The target was the cell shape determination protein CcmA from Thauera, in a sequence that may cover only one domain. Its binding site ran along an exposed beta-strand edge and took in the neighbouring loops, a hydrophobic patch and a helix near the N-terminus.

Target sequence: MTQYQDWEAGSLIIGEGVRLNGKIEAPGTVLVNGAIDGDISAQDIRIGASGRVSGSLSGQNIDLAGQAGQSIAAVKHLVIRSGATVTGNIKYQTIEIESGARIEGSLESNDRVERPKASNLMRG

Starting design, an 88-residue minibinder: GEKVRIDADIEIEKETSKKILEKFREEFKKLGIYEKNKPAFEEGLKFHISPEDEIEEILRRRIELDGKERNALAILFKNGNLAIIFAN

Structure prediction before any mutation:
């Protein structure tokens, strides 16, 4: 097997300067540093600081550093990083929110109700 | 599934596609797709990928873009279409 670093079968990276309108399904990791309008389904999804997704994200683990919405469903764990802007319906088992993240919408834990919906908190 | 499926319209900005063209020039010439694709790269790329598209070859290369080294993949489909995806 030749040495192949971070590019594995079943994974996809959408770079800066790339815009995609449609659907992506990947068994591995999808990393987004460009712009996507549509749906992403993968094991792991990472939206980089320059990335922007408008549509639905569905994965086991989701890590958001850029802009994401309108529907985010993390079967297991969701990380929303400092600098991220996340909107819409957000579902997870566990969640980590870094200081400075901007969230507008509803948050729902699949294991238990851990938080009020984000719209209630944000409308304040 | 076990493989990436893409059903999407893709656009690559003019300056980005020009950089891609130059970084993959020798590979594209070896595959016989350089002259065919050069005009489109110079205007920016617009293409569609369907789930039924068959992949003929995947080119992998480390390139420098905007002062940052990145891995890039060029996916050649059997119908002659080309998709370029950046790693990092």
């Amino acid at each position: 097997m030749t040495q192949y670093q971070d590019w594995e079968a079943g994974s996809l990276i959408i770079g800066e300067g790339v815009r995609l309108n449609g659907k992506i399904e990947a068994p591995g990791t999808v990393l987004v540093n460009g712009a996507i309008d549509g749906d992403i389904s993968a094991q792991d999804i990472r939206i980089g600081a320059s990335g922007r997704v408008s549509g639905s994200l569905s994965g086991q683990n989701i890590d958001l550093a850029g802009q994401a919405g309108q529907s985010i469903a993390a079967v297991k764990h969701l990380v929303i990083r400092s600098g991220a802007t996340v909107t819409g319906n957000i579902k997870y088992q566990t969640i980590e929110i870094e200081s400075g993240a901007r969230i507008e919408g509803s948050l729902e834990s699949n294991d238990r109700v851990e938080r009020p919906k984000a719209s209630n908190l944000m409308r304040g | 599934g076990e493989k990436v499926r893409i059903d999407a319209d893709i656009e690559i900005e003019k300056e980005t596609s020009k950089k891609i063209l130059e970084k993959f020039r020798e590979e594209f010439k070896k595959l016989g797709i350089y002259e065919k694709n050069k005009p489109a790269f110079e205007e920016g790329l617009k293409f569609h990928i369907s789930p039924e598209d068959e992949i003929e070859e995947i080119l992998r290369r480390r390139i420098e873009l905007d002062g940052k080294e990145r891995n890039a993949l060029a996916i050649l489909f059997k119908n002659g279409n080309l998709a370029i995806i950046f790693a990092n």

Every structure here was computed, and every outcome was inferred from those models rather than measured.

In the starting model, the binder's first strand paired with the target's edge. Binder Arg5, Asp7, Asp9, Glu11 and Glu13 made backbone hydrogen bonds with target Glu25, Lys23, Asn21, Arg19 and Gly17, respectively. Between them, binder Ile6, Ala8, Ile10 and Ile12 lay against a surface formed by target Leu12, Val18, Leu20 and Gly22. The binder's fourth and fifth strands added contacts around target Trp7 and the stretch from Leu12 to Val18. Each mutant was built on the running best, initially this design, and compared with it.

## Mutant 1: position 6

Changing binder Ile6 to Arg was predicted to be severely damaging. Ile6, in the first strand, had rested on target Leu12, and with arginine there the complex could not be modelled reliably. A long, charged side chain probably could not be accommodated against this hydrophobic surface. The starting design remained the running best.

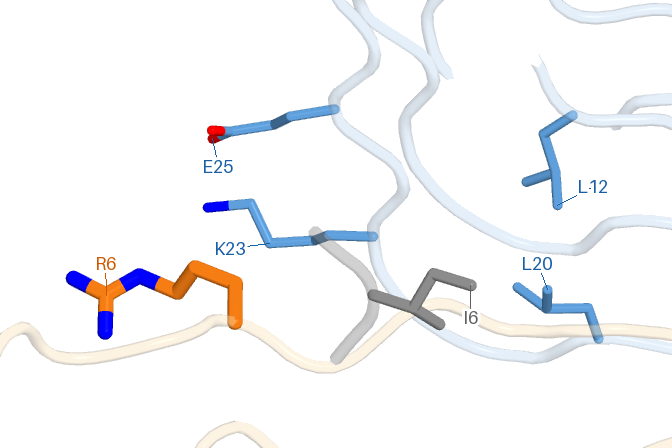
Binder Ile6 (gray) to Arg (orange), superimposed on the earlier pose, with target Leu12, Leu20, Lys23 and Glu25 in blue. The close-ups each come from a single predicted structure, whose polar contacts are dashed; only those that persist from model to model count as bonds in the text.

## Mutant 2: positions 3 and 6

Together, binder Lys3 to Leu and Ile6 to Asn were predicted to be highly damaging. Lys3, in a loop, had only grazed target Glu25 and Pro27, whereas Ile6 had packed against Leu12. No dependable binding arrangement emerged. A polar residue at position 6 was again the likelier cause, although the two changes were not separated. Neither was kept.

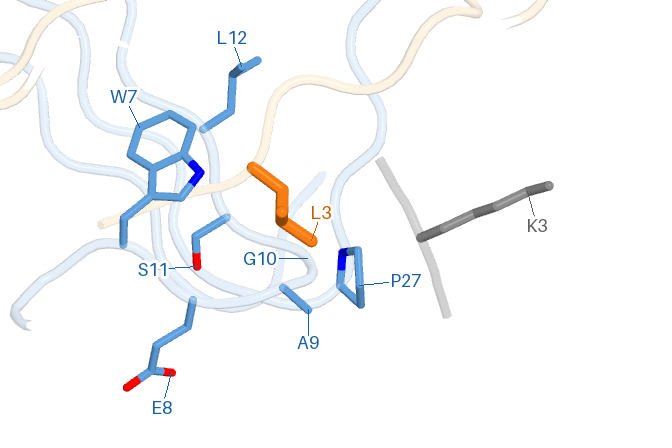
Binder Lys3 to Leu, superimposed on the earlier pose, near target Trp7 through Leu12 and Pro27.

## Mutant 3: positions 4 and 86

The pairing of binder Val4 to Leu with Phe86 to Leu was predicted to be advantageous. In the N-terminal loop, Val4 had touched target Gly10 and Ser11; the longer leucine kept Gly10 and reached the hydrophobic Trp7, Leu12 and Ala26. In the fifth strand, Phe86 had lain against target Gly15 and Val18, while Leu86 kept Val18 and formed a backbone hydrogen bond with Gly15.

Target Trp7 also gained binder Ile6 and Ile55 as partners and lost Leu73, which now met target Gln3. Binder Glu13 let go of target Gly17. Better hydrophobic packing and the new backbone bond were both plausible reasons, but this mutant could not divide the credit. Both changes entered the running best.

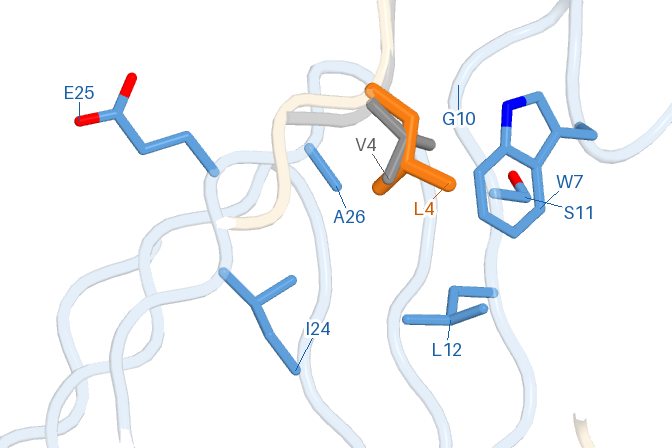
Binder Val4 to Leu among target residues including Trp7, Gly10, Ser11, Leu12 and Ala26.

## Mutant 4: position 53

Binder Asp53 to Asn was predicted to be damaging and was discarded. Neither residue made a lasting contact with the target from this loop. The change removed a negative charge while nearly preserving shape, and the interface offered no explanation for its cost.

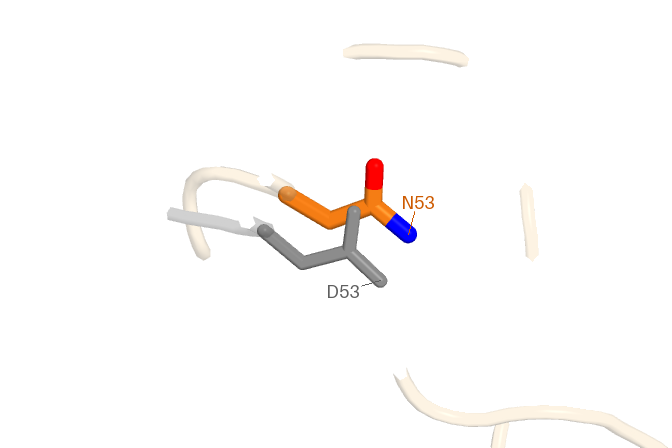
Binder Asp53 to Asn, with no target residue near enough to be shown.

## Mutant 5: position 60

For binder Arg60 to Gln, the predicted effect was strongly damaging. From the third strand, arginine had brushed target Gln3, and glutamine similarly skimmed Thr2 and Gln3. Elsewhere, binder Asn88 gained packing against target Ile13. These small differences did not account for so large a setback, and Arg60 stayed.

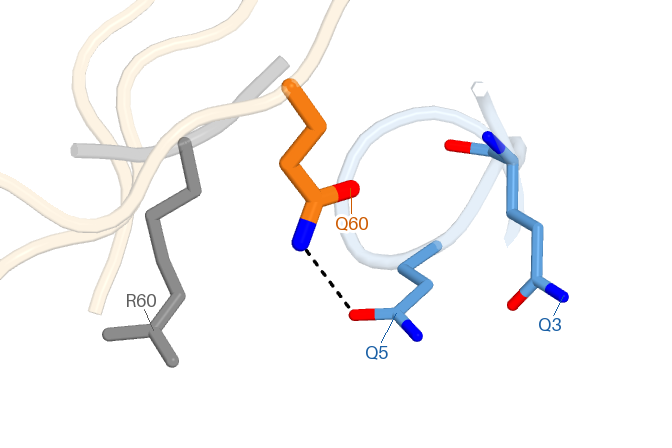
Binder Arg60 to Gln beside target Gln3 and Gln5.

## Mutant 6: position 13

Binder Glu13 to Tyr came out as highly damaging in the prediction. Just beyond the first strand, glutamate had scarcely reached target Gly17. Tyrosine packed against it, restored the backbone bond and also hydrogen-bonded to target Arg19, while binder Ile12 gained contact with target Val18.

However, binder Ile6 lost target Trp7, binder Leu73 lost target Gln3, and binder Asp66 came close to the likewise negative target Glu16. Lost packing and charge repulsion may have outweighed the local gains. The running best was unchanged.

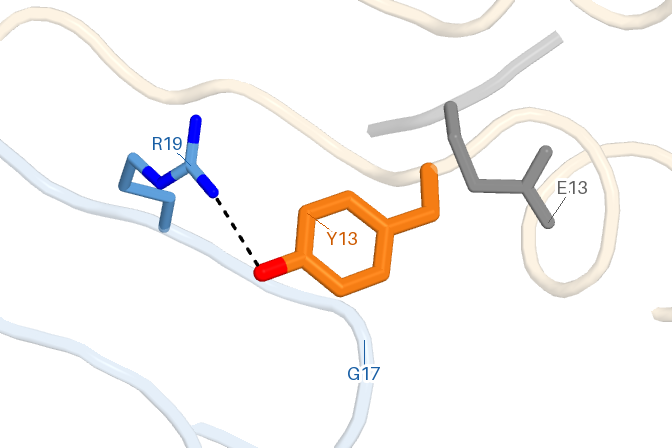
Binder Glu13 to Tyr next to target Gly17 and Arg19.

## Mutant 7: position 71

Changing binder Asn71 to Leu was predicted to be advantageous. This fourth-strand position had no stable target contact before or after. Binder Ile12 gained packing on target Val18, while binder Ile58, Leu73 and Ala87 lost theirs on target Tyr4, Gln3 and Ile13, respectively. These shifts gave no clear explanation. Leucine generally suits a strand better than asparagine does, so the benefit may have arisen within the binder's fold. Leu71 was carried forward.

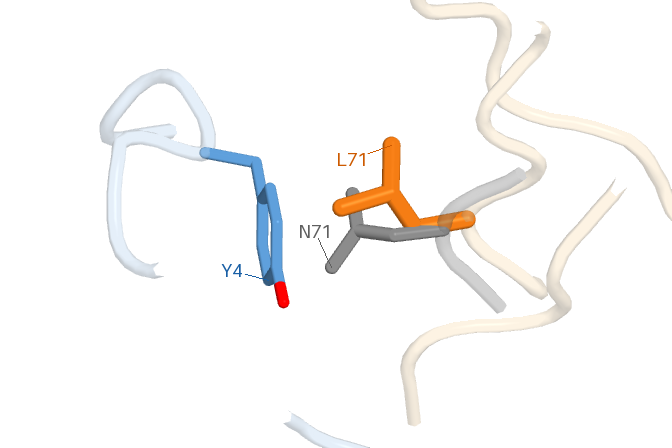
Binder Asn71 to Leu, shown with target Tyr4.

## Mutant 8: position 8

Binder Ala8 to Lys was predicted to be severely damaging. Alanine's methyl group had fitted against target Leu20 and Gly22 in the middle of the paired strand, and the lysine mutant could not be placed on the target with confidence. The position probably lacked both room for a long side chain and a partner for its charge. Ala8 was retained.

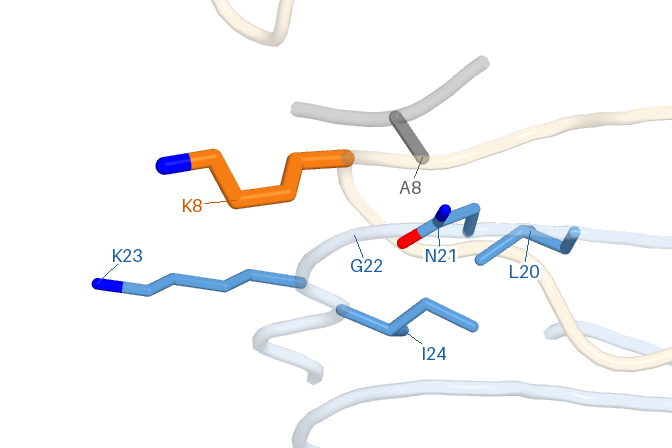
Binder Ala8 to Lys, superimposed on the earlier pose, against target Leu20 through Ile24.

## Mutant 9: positions 73 and 85

Combining binder Leu73 to Met with Ile85 to Val had a strongly damaging predicted effect. In the fourth strand, Leu73 had no persistent target contact by this stage, and methionine only grazed target Tyr4. In the fifth, Ile85 had packed against target Ile14, whereas valine met Trp7.

Binder Glu13 regained target Gly17, but binder Leu4 lost target Gly10 and binder Ile55 lost target Trp7. The pair may have unsettled the hydrophobic packing, though neither change could be blamed alone. Both were dropped.

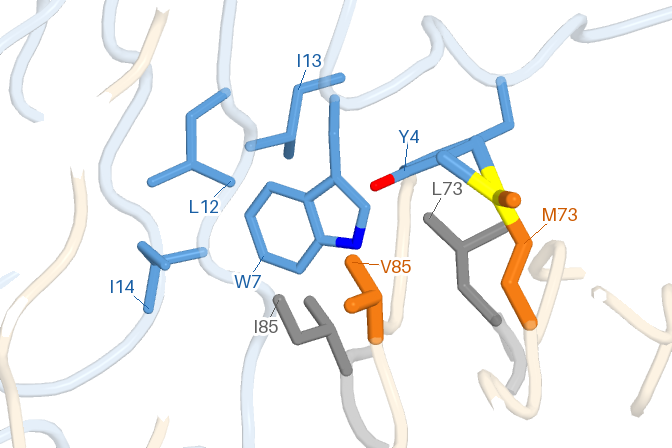
Binder Ile85 to Val and Leu73 to Met near target Tyr4, Trp7, Leu12, Ile13 and Ile14.

## Mutant 10: position 86

Reverting binder Leu86 to Phe was predicted to be highly damaging. The backbone bond to target Gly15 survived, but the ring lay on Gly15 instead of Val18. Binder Glu13 re-engaged target Gly17, and binder Arg70 exchanged its hydrogen bond to the backbone of target Glu16 for a salt bridge with that residue. Leucine appeared to fit beside Val18 better than the bulkier ring did. This single change supported a role for Leu86 in the gain of mutant 3, and the leucine stayed.

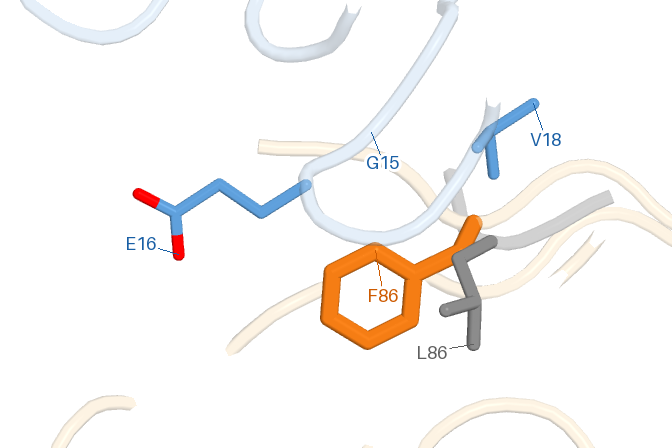
Binder Leu86 to Phe beside target Gly15, Glu16 and Val18.

## Mutant 11: position 4

Returning binder Leu4 to Val was predicted to be tolerated, with essentially no change in standing. Valine still reached target Trp7, Gly10 and Leu12, and touched Ser11 in place of Ala26. The salt bridge from binder Glu11 to target Arg19 disappeared at no evident cost. Either aliphatic side chain seemed adequate in this background, and the running best kept Leu4.

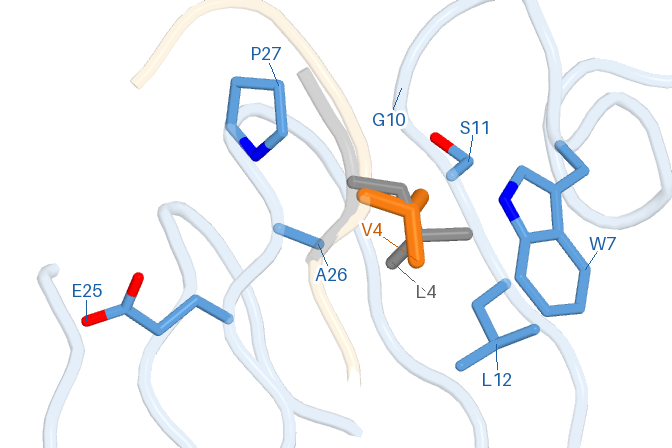
Binder Leu4 to Val among target residues including Trp7, Gly10, Ser11, Leu12 and Ala26.

## Mutant 12: positions 86 and 88

Binder Leu86 to Lys and Asn88 to Tyr were jointly predicted to be damaging. Leu86 had held target Gly15 and Val18, and the terminal Asn88 had lightly touched Ile13, Gly15, Glu16 and Asn33. Neither replacement maintained a contact. The binder shifted, bringing its Glu13 and Thr16 onto target Gly17 and drawing its Leu4, Ile6 and Ile55 off target Trp7. Putting a charge beside target Val18 was a plausible cause, though the tyrosine could have contributed. Neither change was adopted.

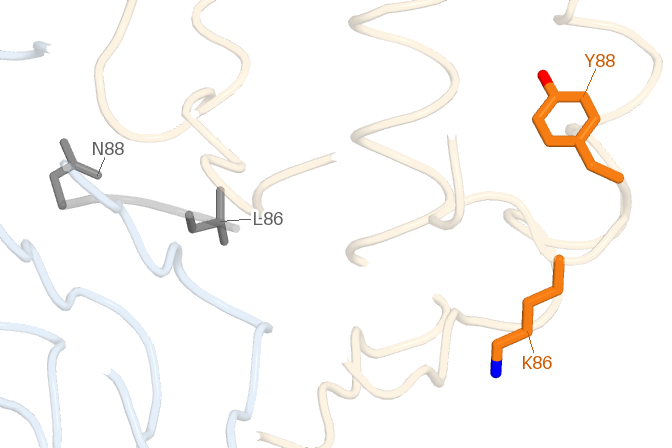
Binder Leu86 to Lys and Asn88 to Tyr, with the old binder superimposed on the new pose and no target residue near enough to be shown.

## Mutant 13: positions 9 and 87

The mutant carrying binder Asp9 to Asn and Ala87 to Trp was rejected, its changes predicted to be strongly damaging. Position 9 kept its backbone bond to target Asn21. Near the C-terminus, Ala87 had only skimmed target Ile13 and Gly15, while tryptophan spread over Ser11, Leu12 and Ile13. Binder Ile85 also gained target Leu12. The added packing did not explain the result, which could have come from the large ring, the lost charge or both.

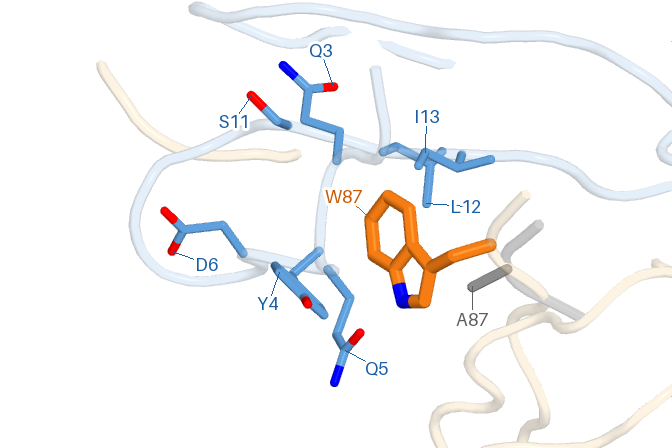
Binder Ala87 to Trp near target Gln3 through Asp6 and Ser11 through Ile13.

## Mutant 14: positions 2 and 4

Binder Glu2 to Leu with Leu4 to Phe was predicted to be severely damaging. Glu2 had just reached target Pro27, whereas leucine packed against Ala9, Gly10 and Pro27. Phe4 kept target Gly10, Leu12 and Ala26 and added Ser11 and Pro27, but missed Trp7.

Although binder Arg5 and Glu13 gained contacts with target Glu25 and Gly17, binder Ile6 lost target Trp7 and Leu12, and binder Ile12 lost target Val18. The altered loop may have gripped the periphery at the expense of the central hydrophobic patch. Both changes were set aside.

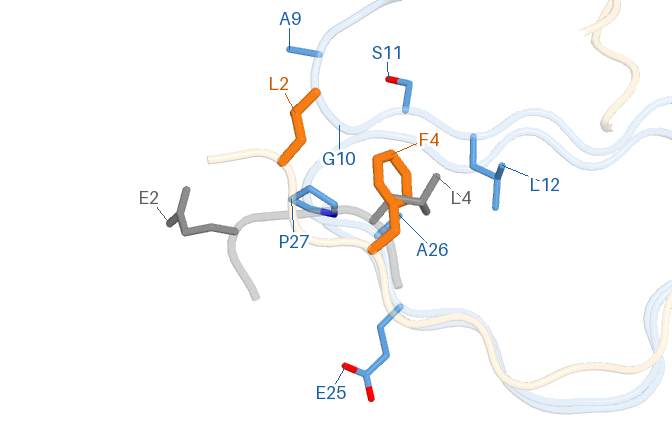
Binder Leu4 to Phe and Glu2 to Leu beside target Ala9 through Leu12 and Glu25 through Pro27.

## Mutant 15: positions 11 and 37

Made together, binder Glu11 to Ile and Asn37 to Leu were predicted to be advantageous. Position 11 kept its backbone bond with target Arg19 and traded the salt bridge for packing against that residue. Isoleucine favours strands and can lie along the nonpolar stem of arginine, which may have helped. Position 37, in the second helix, had no steady contact in either form, but an effect through the fold could not be excluded. Both changes joined the running best.

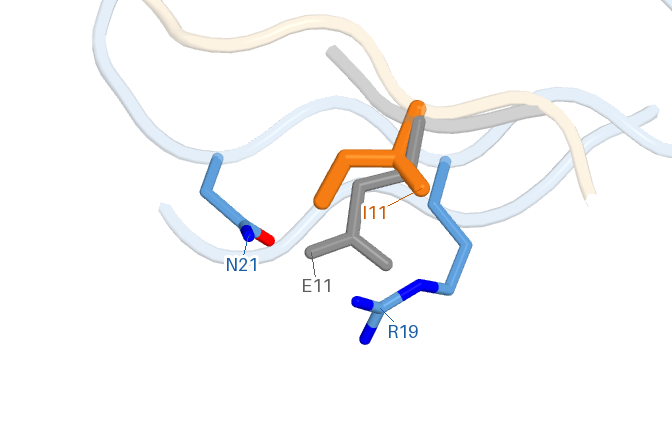
Binder Glu11 to Ile alongside target Arg19 and Asn21.

## Mutant 16: positions 4 and 25

For binder Leu4 to Val combined with Arg25 to Lys, the predicted effect was highly damaging. Valine kept target Gly10 and Leu12 and added Ser11, but lost Ala26 and, unlike in mutant 11, Trp7. Position 25, in the first helix, had no lasting contact either way. Binder Leu86 gained packing on target Gly15, while binder Asn88 lost its backbone bond to target Glu16. Because valine had been tolerated earlier, the cause could have been Lys25, the newer background or their interplay with Val4. Neither change was kept.

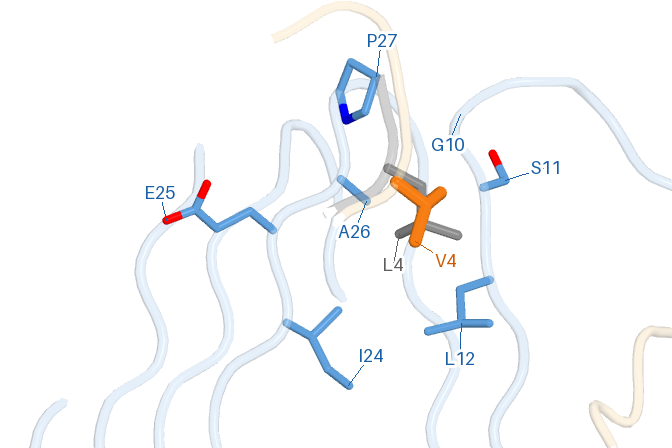
Binder Leu4 to Val near target Gly10 through Leu12 and Ile24 through Pro27.

## The resulting design

The overall best was mutant 15, predicted to be far better than the start and modelled with a confident interface. It carried Val4 to Leu, Glu11 to Ile, Asn37 to Leu, Asn71 to Leu and Phe86 to Leu.

Final sequence: GEKLRIDADIIIEKETSKKILEKFREEFKKLGIYEKLKPAFEEGLKFHISPEDEIEEILRRRIELDGKERLALAILFKNGNLAIILAN

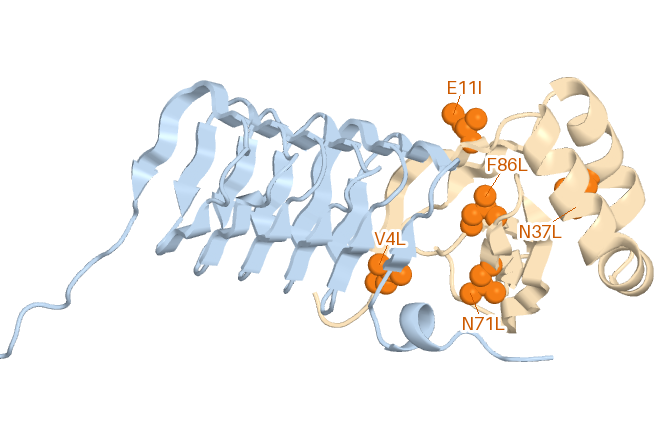
The final complex, with the target in pale blue, the binder in pale orange and the side chains that differ from the start as orange spheres.

## What the predictions favoured

The predictions favoured a binder strand paired with the target's edge, with backbone bonds from binder positions 5, 7, 9 and 11 to target Glu25, Lys23, Asn21 and Arg19. Its packing face was nonpolar: Ile6 against target Trp7 and Leu12, a small Ala8 against Leu20 and Gly22, and Ile10 and Ile12, which were never varied, against Leu20 and Val18.

Target Trp7 was enclosed by aliphatic side chains from binder Leu4, Ile6, Ile49, Ile55, Ile75 and Ile85. At binder position 86, leucine was the preferred residue among those tried, bonding through its backbone to target Gly15 and resting on Val18. Nearby, binder Lys68 formed a salt bridge with target Glu16, whose backbone was held by binder Arg70 and Asn88.

The predictions argued against polar or charged residues at binder positions 6 and 8, phenylalanine at 86, and the neutral replacements tried for Asp53 and Arg60. Phenylalanine at 4, lysine at 86 and tryptophan at 87 were also suspect, though each was tested only in a pair. Extra contacts at the rim were no guarantee of improvement, and the models favoured keeping the strand pairing and the packing around target Trp7, Leu12 and Val18 intact.